# Reading a nanobody interface on a bacterial glutathione transferase

How does a small binding surface hold a site that is greasy in one place and charged in the next? The target is a bacterial glutathione transferase, or perhaps one domain of it. Its site mixes oily side chains (Leu30, Met34, Val115, Met119, Val174) with positive ones (Arg13, Arg120, Lys206) and a few acids (Asp32, Glu170). Loops around Gly8 and Gly205 also offer bare backbone. A binder must bury the oil, respect the charge and satisfy the backbone.

The binder is a nanobody, a single antibody domain with three binding loops. Residues are numbered in sequence along each chain. Structures and outcomes alike are computed at the binding interface; none is measured.

Target sequence: MKLYGHPGSTCTRKVLATLAEKGEEVEFVLVDLMGGEQKSLAHLARQPFGVVPVLEDGGFVLYESGAIVRYLDDRLPGARLVPADPRARAEMERWISVEHSYLAKPVSGILFQKVIAPMRGGRPDGAVVDEARAEAARVLDVVDAALAGRAYLAGDGFSLAEIGYLPVVESLFVAGEGELVASRENVAAWWDRVSGRPSWRRVIGKA

Starting nanobody, the first reference: EVQLVESGGGLVQAGGSLRLSCVASGIDVEISMIAWYRQPPGNERDWVATIEGDKLYYADSVKGRFTVSRDNAKNTLYLQMNSLEPEDTATYYCWDFGYFIWGQGTLVTVSS

Predicted starting complex, target first:
Amino acid sequence: MKLYGHPGSTCTRKVLATLAEKGEEVEFVLVDLMGGEQKSLAHLARQPFGVVPVLEDGGFVLYESGAIVRYLDDRLPGARLVPADPRARAEMERWISVEHSYLAKPVSGILFQKVIAPMRGGRPDGAVVDEARAEAARVLDVVDAALAGRAYLAGDGFSLAEIGYLPVVESLFVAGEGELVASRENVAAWWDRVSGRPSWRRVIGKA
Amino acid sequence: EVQLVESGGGLVQAGGSLRLSCVASGIDVEISMIAWYRQPPGNERDWVATIEGDKLYYADSVKGRFTVSRDNAKNTLYLQMNSLEPEDTATYYCWDFGYFIWGQGTLVTVSS
Repeated sequence: MKLYGHPGSTCTRKVLATLAEKGEEVEFVLVDLMGGEQKSLAHLARQPFGVVPVLEDGGFVLYESGAIVRYLDDRLPGARLVPADPRARAEMERWISVEHSYLAKPVSGILFQKVIAPMRGGRPDGAVVDEARAEAARVLDVVDAALAGRAYLAGDGFSLAEIGYLPVVESLFVAGEGELVASRENVAAWWDRVSGRPSWRRVIGKA
Repeated sequence: EVQLVESGGGLVQAGGSLRLSCVASGIDVEISMIAWYRQPPGNERDWVATIEGDKLYYADSVKGRFTVSRDNAKNTLYLQMNSLEPEDTATYYCWDFGYFIWGQGTLVTVSS
């Protein structure tokens, strides 16, 4: 089983976290995103949109991190990350959709403006950062309310919903925006709980 | 575990030169986006230079004086600092974009 990806990619990190939660290792094939390898003919044959991650399992080639993590949860042994209860599973799916639809873009914008652009000699666009911060804050307010009285997004168990949020929320800390998490009591407690997992520490190179 | 270890700092007179090293483990410097930062005493960290594939970027304050290079066989990034000035006094760090990992830093002191 091969995983084509990059350790800095939020979507690659979702797959790596899933593998780590299963106690499974994979042949990691680093894609040189900085050199544009994702746009090479070889990579486009695996992933026509020129992005990462891509899973190769024997002759089966699968892209889209959301599809990959669900495939791995079904295929691999260990604790199930998709709840069996239909209502808990619907909650998991809701929070995954919220991350994709409302949180991913503002966080990606913050990361670009505050981290990537300065590393290339650019300056943050303050108006863009302020707007993205406000958008992320609104989403985290909704998440904070939902976590009241709950240990995890789908209820009592760690699920693919947490895996969906781990890389995106980590990016806020990388960009110096950790106060968005720390100022929200339920989000902060939840983050302390999920970010301390051995699986996540391994993904971010700290274990 | 991913680690970056800086070395080569020390005391140097103004106008002098110094070469810093950043030894990486757990990542491949050839295909990484790695930057040098510096933190002057009592101040925030400032961006110095970045290597991104074959592209090199430098802060205006160091252009023409500092050069980034790498040795892929040693998995090491270098910062060659020439024509050093007292305002270059700082703790110098390397930082990896892929894992968002800082090294421990190496102190450079430039005396007049």

## Tyrosine in place of Gly98

Does tyrosine in place of Gly98, in the third loop, weaken binding?

Result: No, predicted binding looks about the same, and the reference stays. Gly98 makes backbone hydrogen bonds with target Gly8 and Arg13. Tyr98 keeps the one to Arg13, loses the one to Gly8, and rests on His6 and Gly8 instead. The new contacts may simply offset the lost ones.

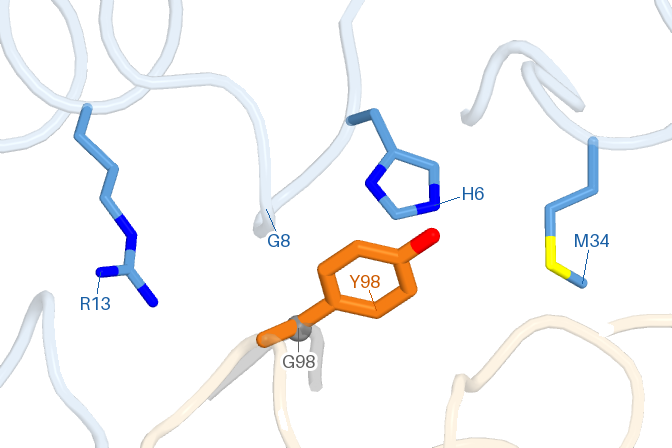
Tyrosine in place of Gly98, with the old side chain in gray, the new one in orange, and target His6, Gly8, Arg13 and Met34 in blue. The close-ups each come from a single predicted structure, whose polar contacts are dashed; the discussion ignores those that don't recur across predictions.

## Arginine in place of Tyr57

Now the second loop. If arginine replaced Tyr57, would the binder lose its grip on the target?

Result: Yes, the grip is predicted to loosen greatly, so the reference stays. Tyr57 lies against target Arg120. Arg57 still touches it, but now two positive charges sit close together, and Ile31 loses its contacts with Leu30 and Asp32. Repulsion between the arginines is a likely reason.

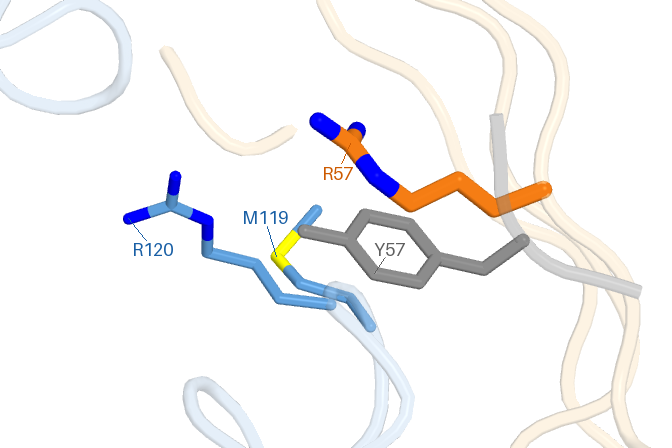
Arginine in place of Tyr57, with target Met119 and Arg120.

## Asparagine in place of Tyr99

Does asparagine in place of Tyr99, in the third loop, reduce affinity for the target?

Result: Yes, predicted affinity decreases, and the reference stays. Tyr99 covers target Pro7, Ile204 and Gly205. Asn99 makes only faint contact with this region, and neighboring Gly98 loses its backbone bond with Gly8. A small polar side chain probably covers too little of this surface.

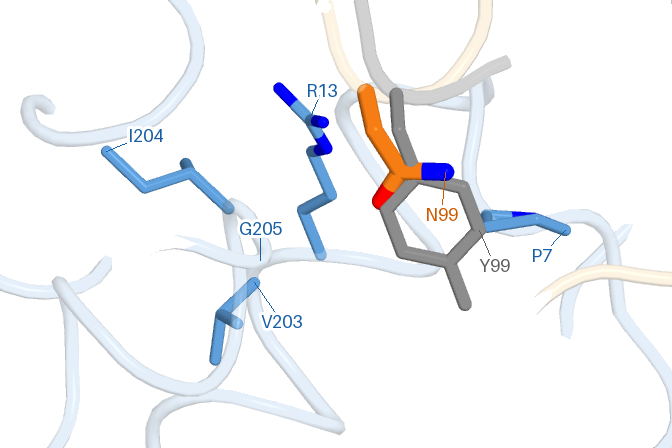
Asparagine in place of Tyr99, with target Pro7, Arg13, Val203, Ile204 and Gly205.

## Tyrosine in place of Ile31

Turn to the first loop, and pick the right word for predicted binding with tyrosine in place of Ile31: stronger or weaker?

Result: Stronger, and this design becomes the reference. Ile31 rests on target Leu30 and Asp32. Tyr31 keeps both contacts, and its backbone now hydrogen-bonds to His6, though Gly98 loses its bond with Gly8. The larger aromatic side chain may suit this patch better.

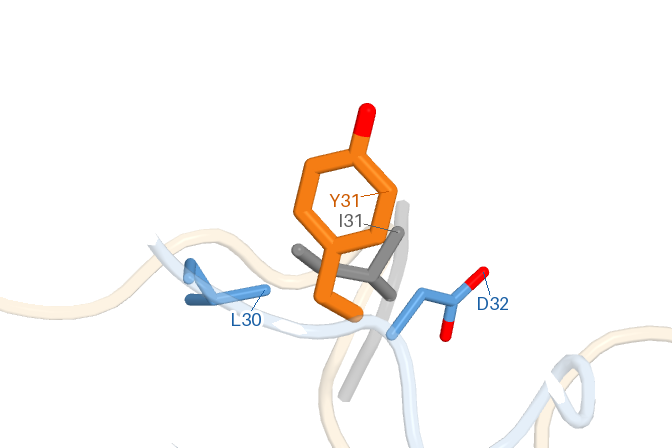
Tyrosine in place of Ile31, with target Leu30 and Asp32.

## Arginine in place of Tyr57, alongside Tyr31

With Tyr31 in place, is arginine for Tyr57 a neutral change as far as binding goes?

Result: No, it is predicted to be strongly detrimental, and the reference stays. Arg57 again sits near the like charge of target Arg120. Tyr31 loses its backbone bond to His6 and its contact with Asp32, while Gly98 regains its bond with Gly8. Charge repulsion remains the likely culprit.

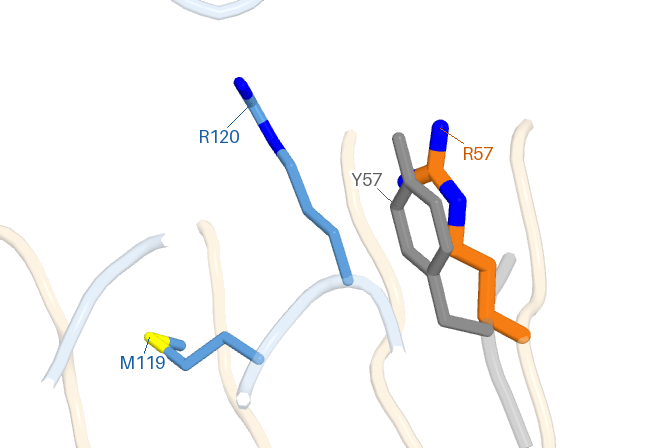
Arginine in place of Tyr57 in the Tyr31 background, with target Met119 and Arg120.

## Arginine in place of Phe100

Does arginine in place of Phe100, in the third loop, weaken binding?

Result: No, it is predicted to strengthen it, and this design becomes the reference. Phe100 touches target Arg13 and Val174. Arg100 keeps Val174 but brings a like charge near Arg13. On paper that looks like a poor trade, so the listed contacts don't explain the gain.

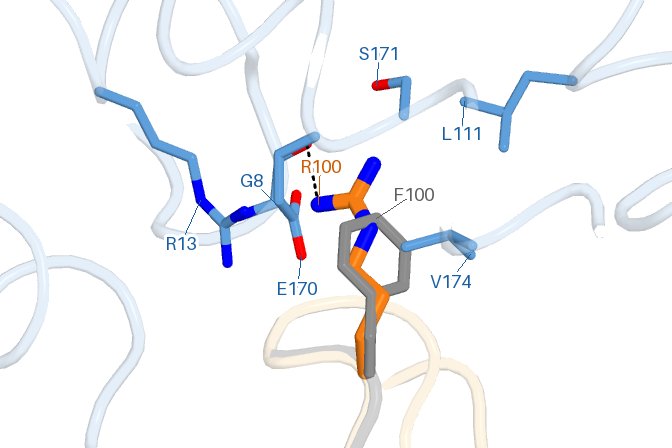
Arginine in place of Phe100, with target Gly8, Arg13, Leu111, Glu170, Ser171 and Val174.

## Leucine in place of Tyr31

If leucine replaced Tyr31, would the binder lose its grip?

Result: Yes, the grip is predicted to loosen, and the reference stays. Leu31 still rests on target Leu30 and Asp32, but the backbone bond to His6 is gone. Arg100 gains a salt bridge with Glu170, which evidently does not make up the difference. Leucine is oily but lacks the aromatic ring, which may be what counts.

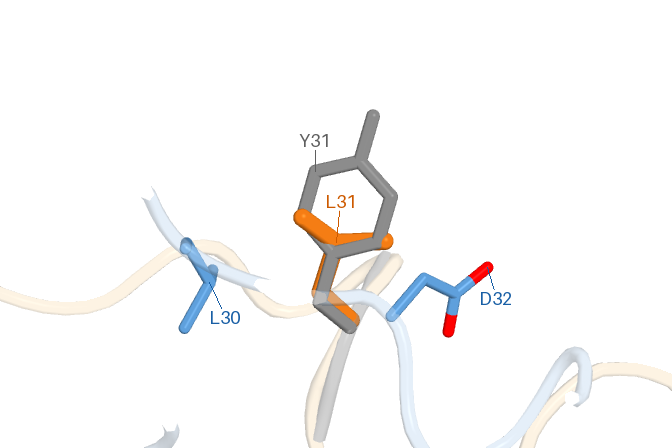
Leucine in place of Tyr31, with target Leu30 and Asp32.

## Leucine in place of Ile34

Does leucine in place of Ile34, also in the first loop, reduce affinity for the target?

Result: No, predicted affinity seems steady, and the reference stays. Neither side chain makes a lasting contact with the target, and the two are alike in size and oiliness. Little change is what one would expect.

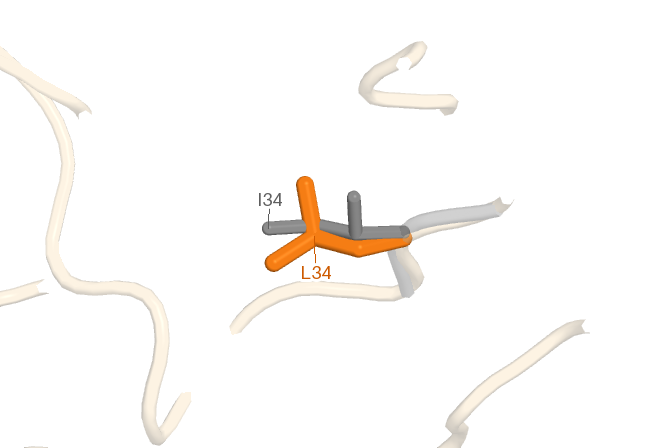
Leucine in place of Ile34, with no target residue close enough to be drawn.

## Arginine in place of Tyr57, alongside Tyr31 and Arg100

The reference now carries Arg100 as well. Pick the word for its predicted binding with arginine in place of Tyr57: stronger or weaker?

Result: Weaker, by a wide margin, so the reference stays. Arg57 touches target Arg120 as before, and Tyr31 loses every contact it had with His6, Leu30 and Asp32. New contacts elsewhere, including a salt bridge from Glu44 to Lys114, don't rescue the design. Positive against positive is still a poor match.

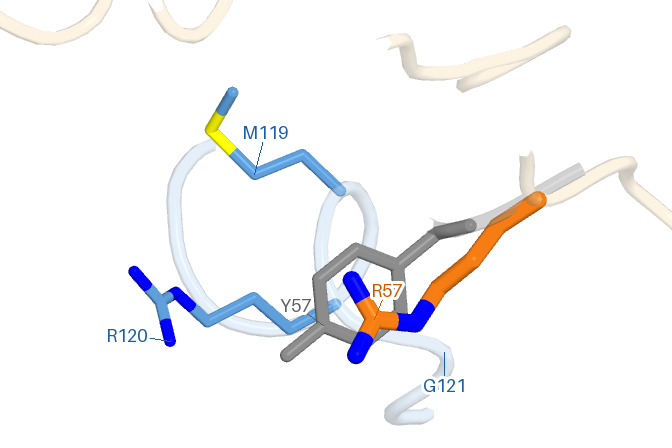
Arginine in place of Tyr57 in the Tyr31 and Arg100 background, with target Met119, Arg120 and Gly121.

## Isoleucine in place of Tyr31

Is isoleucine in place of Tyr31 a neutral change as far as binding goes?

Result: No, it is predicted to be strongly detrimental, and the reference stays. Ile31 keeps target Leu30 and Asp32 but loses the backbone bond to His6. Arg100 gains a salt bridge with Glu170, yet the design still falls well behind. As with leucine, the missing aromatic ring may be the reason.

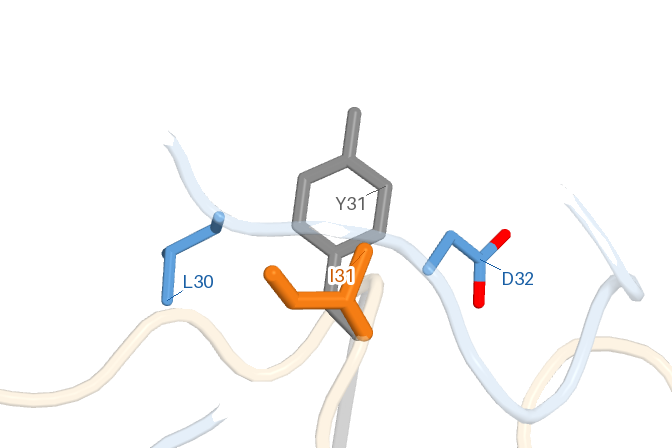
Isoleucine in place of Tyr31, with target Leu30 and Asp32.

## Methionine in place of Thr50

Does methionine in place of Thr50, in the second loop, weaken binding?

Result: Yes, predicted binding is far weaker, and the reference stays. The Thr50 side chain hydrogen-bonds to the backbone of target Met119 and rests against that residue. Met50 touches Met119 and Arg120 but cannot make that bond. More contact does not seem to repay the lost polar partner.

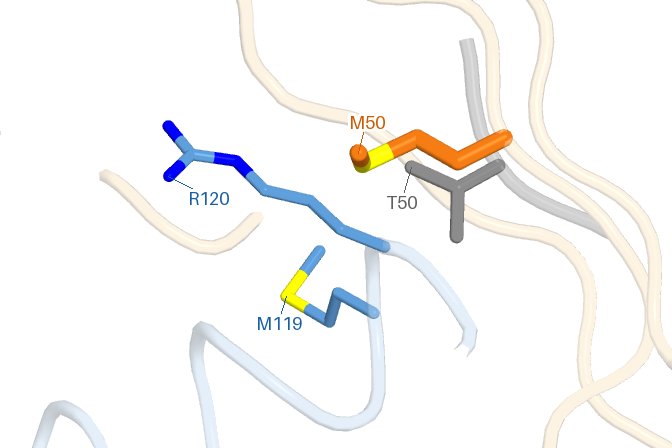
Methionine in place of Thr50, with target Met119 and Arg120.

## Arginine in place of Glu30

If arginine replaced Glu30, in the first loop, would the binder lose its grip?

Result: No, the predicted grip stays about the same, and so does the reference. This edit reverses a charge, but neither side chain makes a lasting contact with the target. Charge probably matters little at this distance.

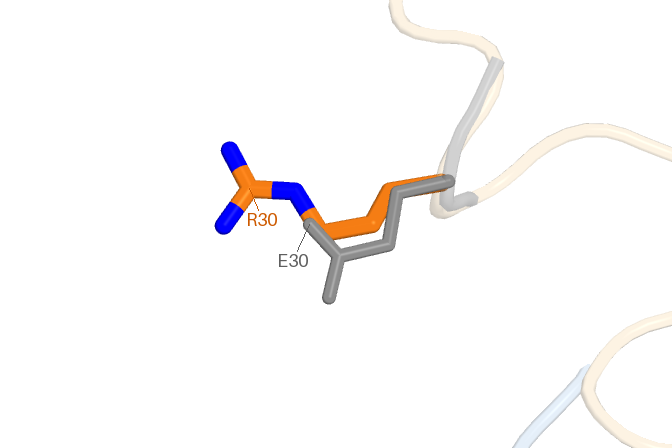
Arginine in place of Glu30, with no target residue close enough to be drawn.

## Phenylalanine in place of Tyr57

Does phenylalanine in place of Tyr57 reduce affinity for the target?

Result: No, predicted affinity seems steady, and the reference stays. Phe57 rests on target Arg120 just as Tyr57 does. The edit removes only a hydroxyl group, so the aromatic ring is probably the part that matters.

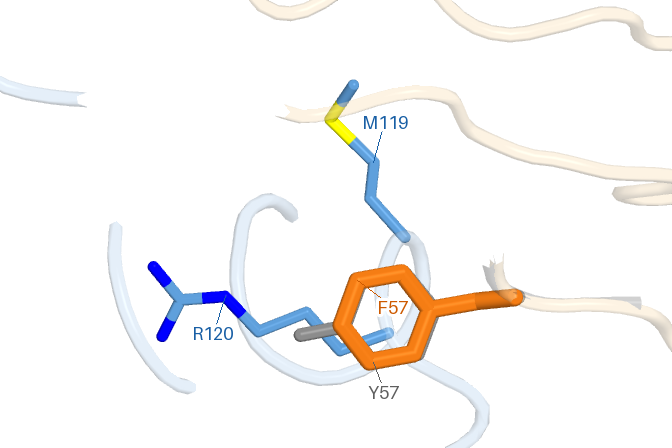
Phenylalanine in place of Tyr57, with target Met119 and Arg120.

## Aspartate in place of Tyr31

Pick the word for predicted binding with aspartate in place of Tyr31: stronger or weaker?

Result: Weaker, and the reference stays. Asp31 has no lasting contact with the target, so His6, Leu30 and Asp32 all lose their partner. Phe97 also lets go of Leu111 and Val115. A small acid offers no ring, and its charge matches that of nearby Asp32.

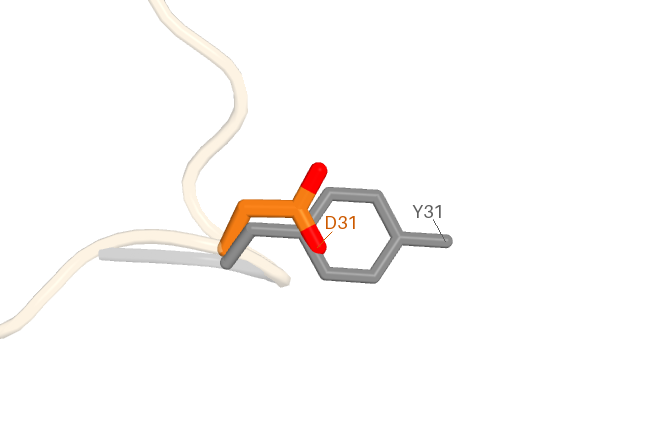
Aspartate in place of Tyr31, the old binder laid onto the new pose, with no target residue close enough to be drawn.

## Proline in place of Gly98

Is proline in place of Gly98 a neutral change as far as binding goes?

Result: No, it is predicted to be beneficial, and this design becomes the reference. Gly98 gives up its backbone bond to target Arg13, and Pro98 rests on Gly8. Nearby, Arg100 leaves Arg13, forms a salt bridge with Glu170 and touches Phe173, though it now sits near Lys206. Proline's stiffness may help hold the loop in a useful shape.

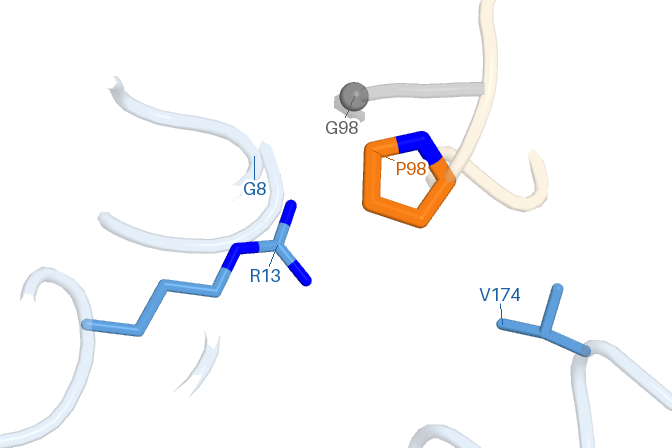
Proline in place of Gly98, the old binder laid onto the new pose, with target Gly8, Arg13 and Val174.

## Glutamate in place of Ala35

Does glutamate in place of Ala35, at the edge of the first loop, weaken binding?

Result: Yes, predicted binding is far weaker, and the reference stays. Ala35 only grazes target Met119. With Glu35 the model cannot place the binder reliably, so its contacts can't be read. A larger, charged side chain may be hard to fit here.

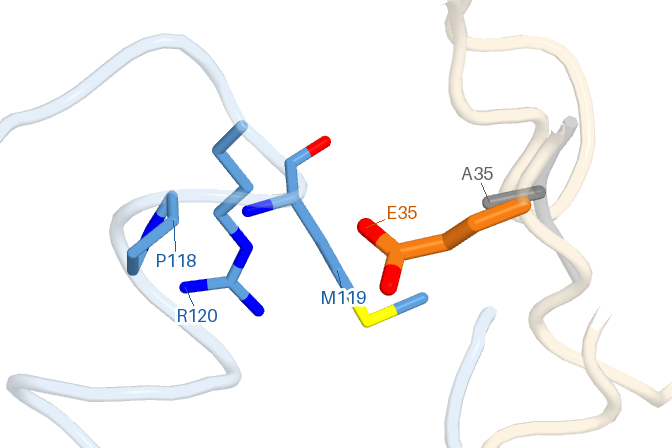
Glutamate in place of Ala35, laid onto the earlier design's pose, with target Pro118, Met119 and Arg120.

## Leucine in place of Pro98

If leucine replaced Pro98, would the binder lose its grip?

Result: Yes, the grip is predicted to loosen greatly, and the reference stays. Leu98 touches target His6 and Gly8 and regains the backbone bond to Arg13, so it gains contacts and still loses. The loss of proline's stiffness may be the reason.

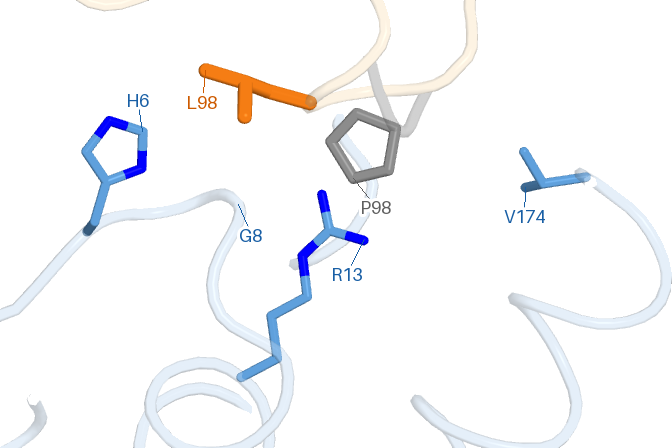
Leucine in place of Pro98, with target His6, Gly8, Arg13 and Val174.

## Isoleucine in place of Tyr31, alongside Pro98

Does isoleucine in place of Tyr31 reduce affinity now that Pro98 is present?

Result: Yes, predicted affinity decreases greatly, and the reference stays. Ile31 again keeps target Leu30 and Asp32 but not the backbone bond to His6. This time Arg100 also loses Glu170 and Phe173. Once more, an oily side chain without a ring seems a poor substitute.

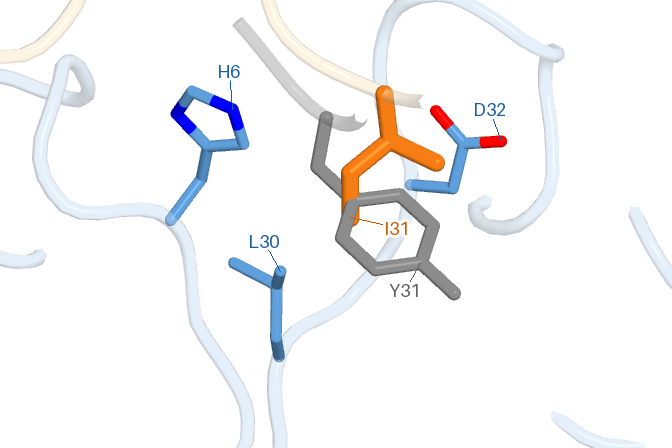
Isoleucine in place of Tyr31 in the Pro98 background, with target His6, Leu30 and Asp32.

## The best design

The overall best is the reference carrying Tyr31, Arg100 and Pro98, predicted to bind far better than the starting nanobody.

Best design: EVQLVESGGGLVQAGGSLRLSCVASGIDVEYSMIAWYRQPPGNERDWVATIEGDKLYYADSVKGRFTVSRDNAKNTLYLQMNSLEPEDTATYYCWDFPYRIWGQGTLVTVSS

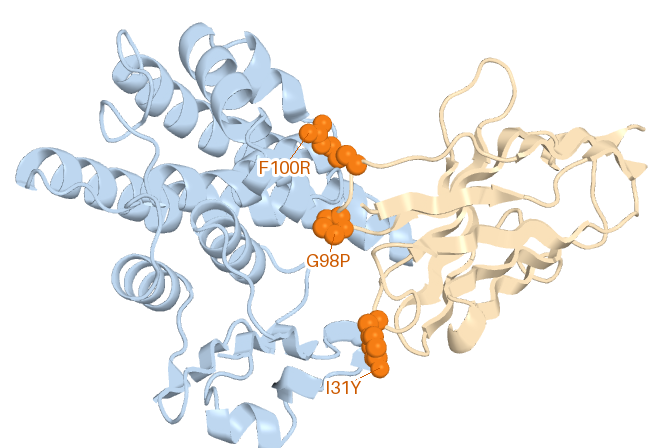
The whole final complex, target in pale blue and binder in pale orange, with the side chains that differ from the start as orange spheres.

## What this target wants from a binder

The predictions favor an aromatic residue at 57, where tyrosine and phenylalanine do equally well against target Arg120 and arginine fails in every background tried. They favor tyrosine at 31, beside Leu30 and Asp32; isoleucine, leucine and aspartate all do worse. At 99, tyrosine covers the Ile204 and Gly205 surface better than asparagine.

Position 50 wants a small side chain that can hydrogen-bond to the backbone of Met119, and position 35 favors small, uncharged alanine over glutamate. At 98, proline beats glycine and leucine, while tyrosine merely matches glycine in the starting design. Arginine at 100 beats phenylalanine, but why is less clear: its salt bridge with Glu170 also appears in designs that lose.

Around these, Trp47, Trp95 and Phe97 cover the oily patch near Met119, and Glu52 pairs with Arg120; none of them is tested here. Positions 30 and 34 lack lasting contact and tolerate the edits tried. What to avoid is extra positive charge beside Arg120, and trading a ring or a polar partner for plain oiliness. Counting contacts alone can mislead.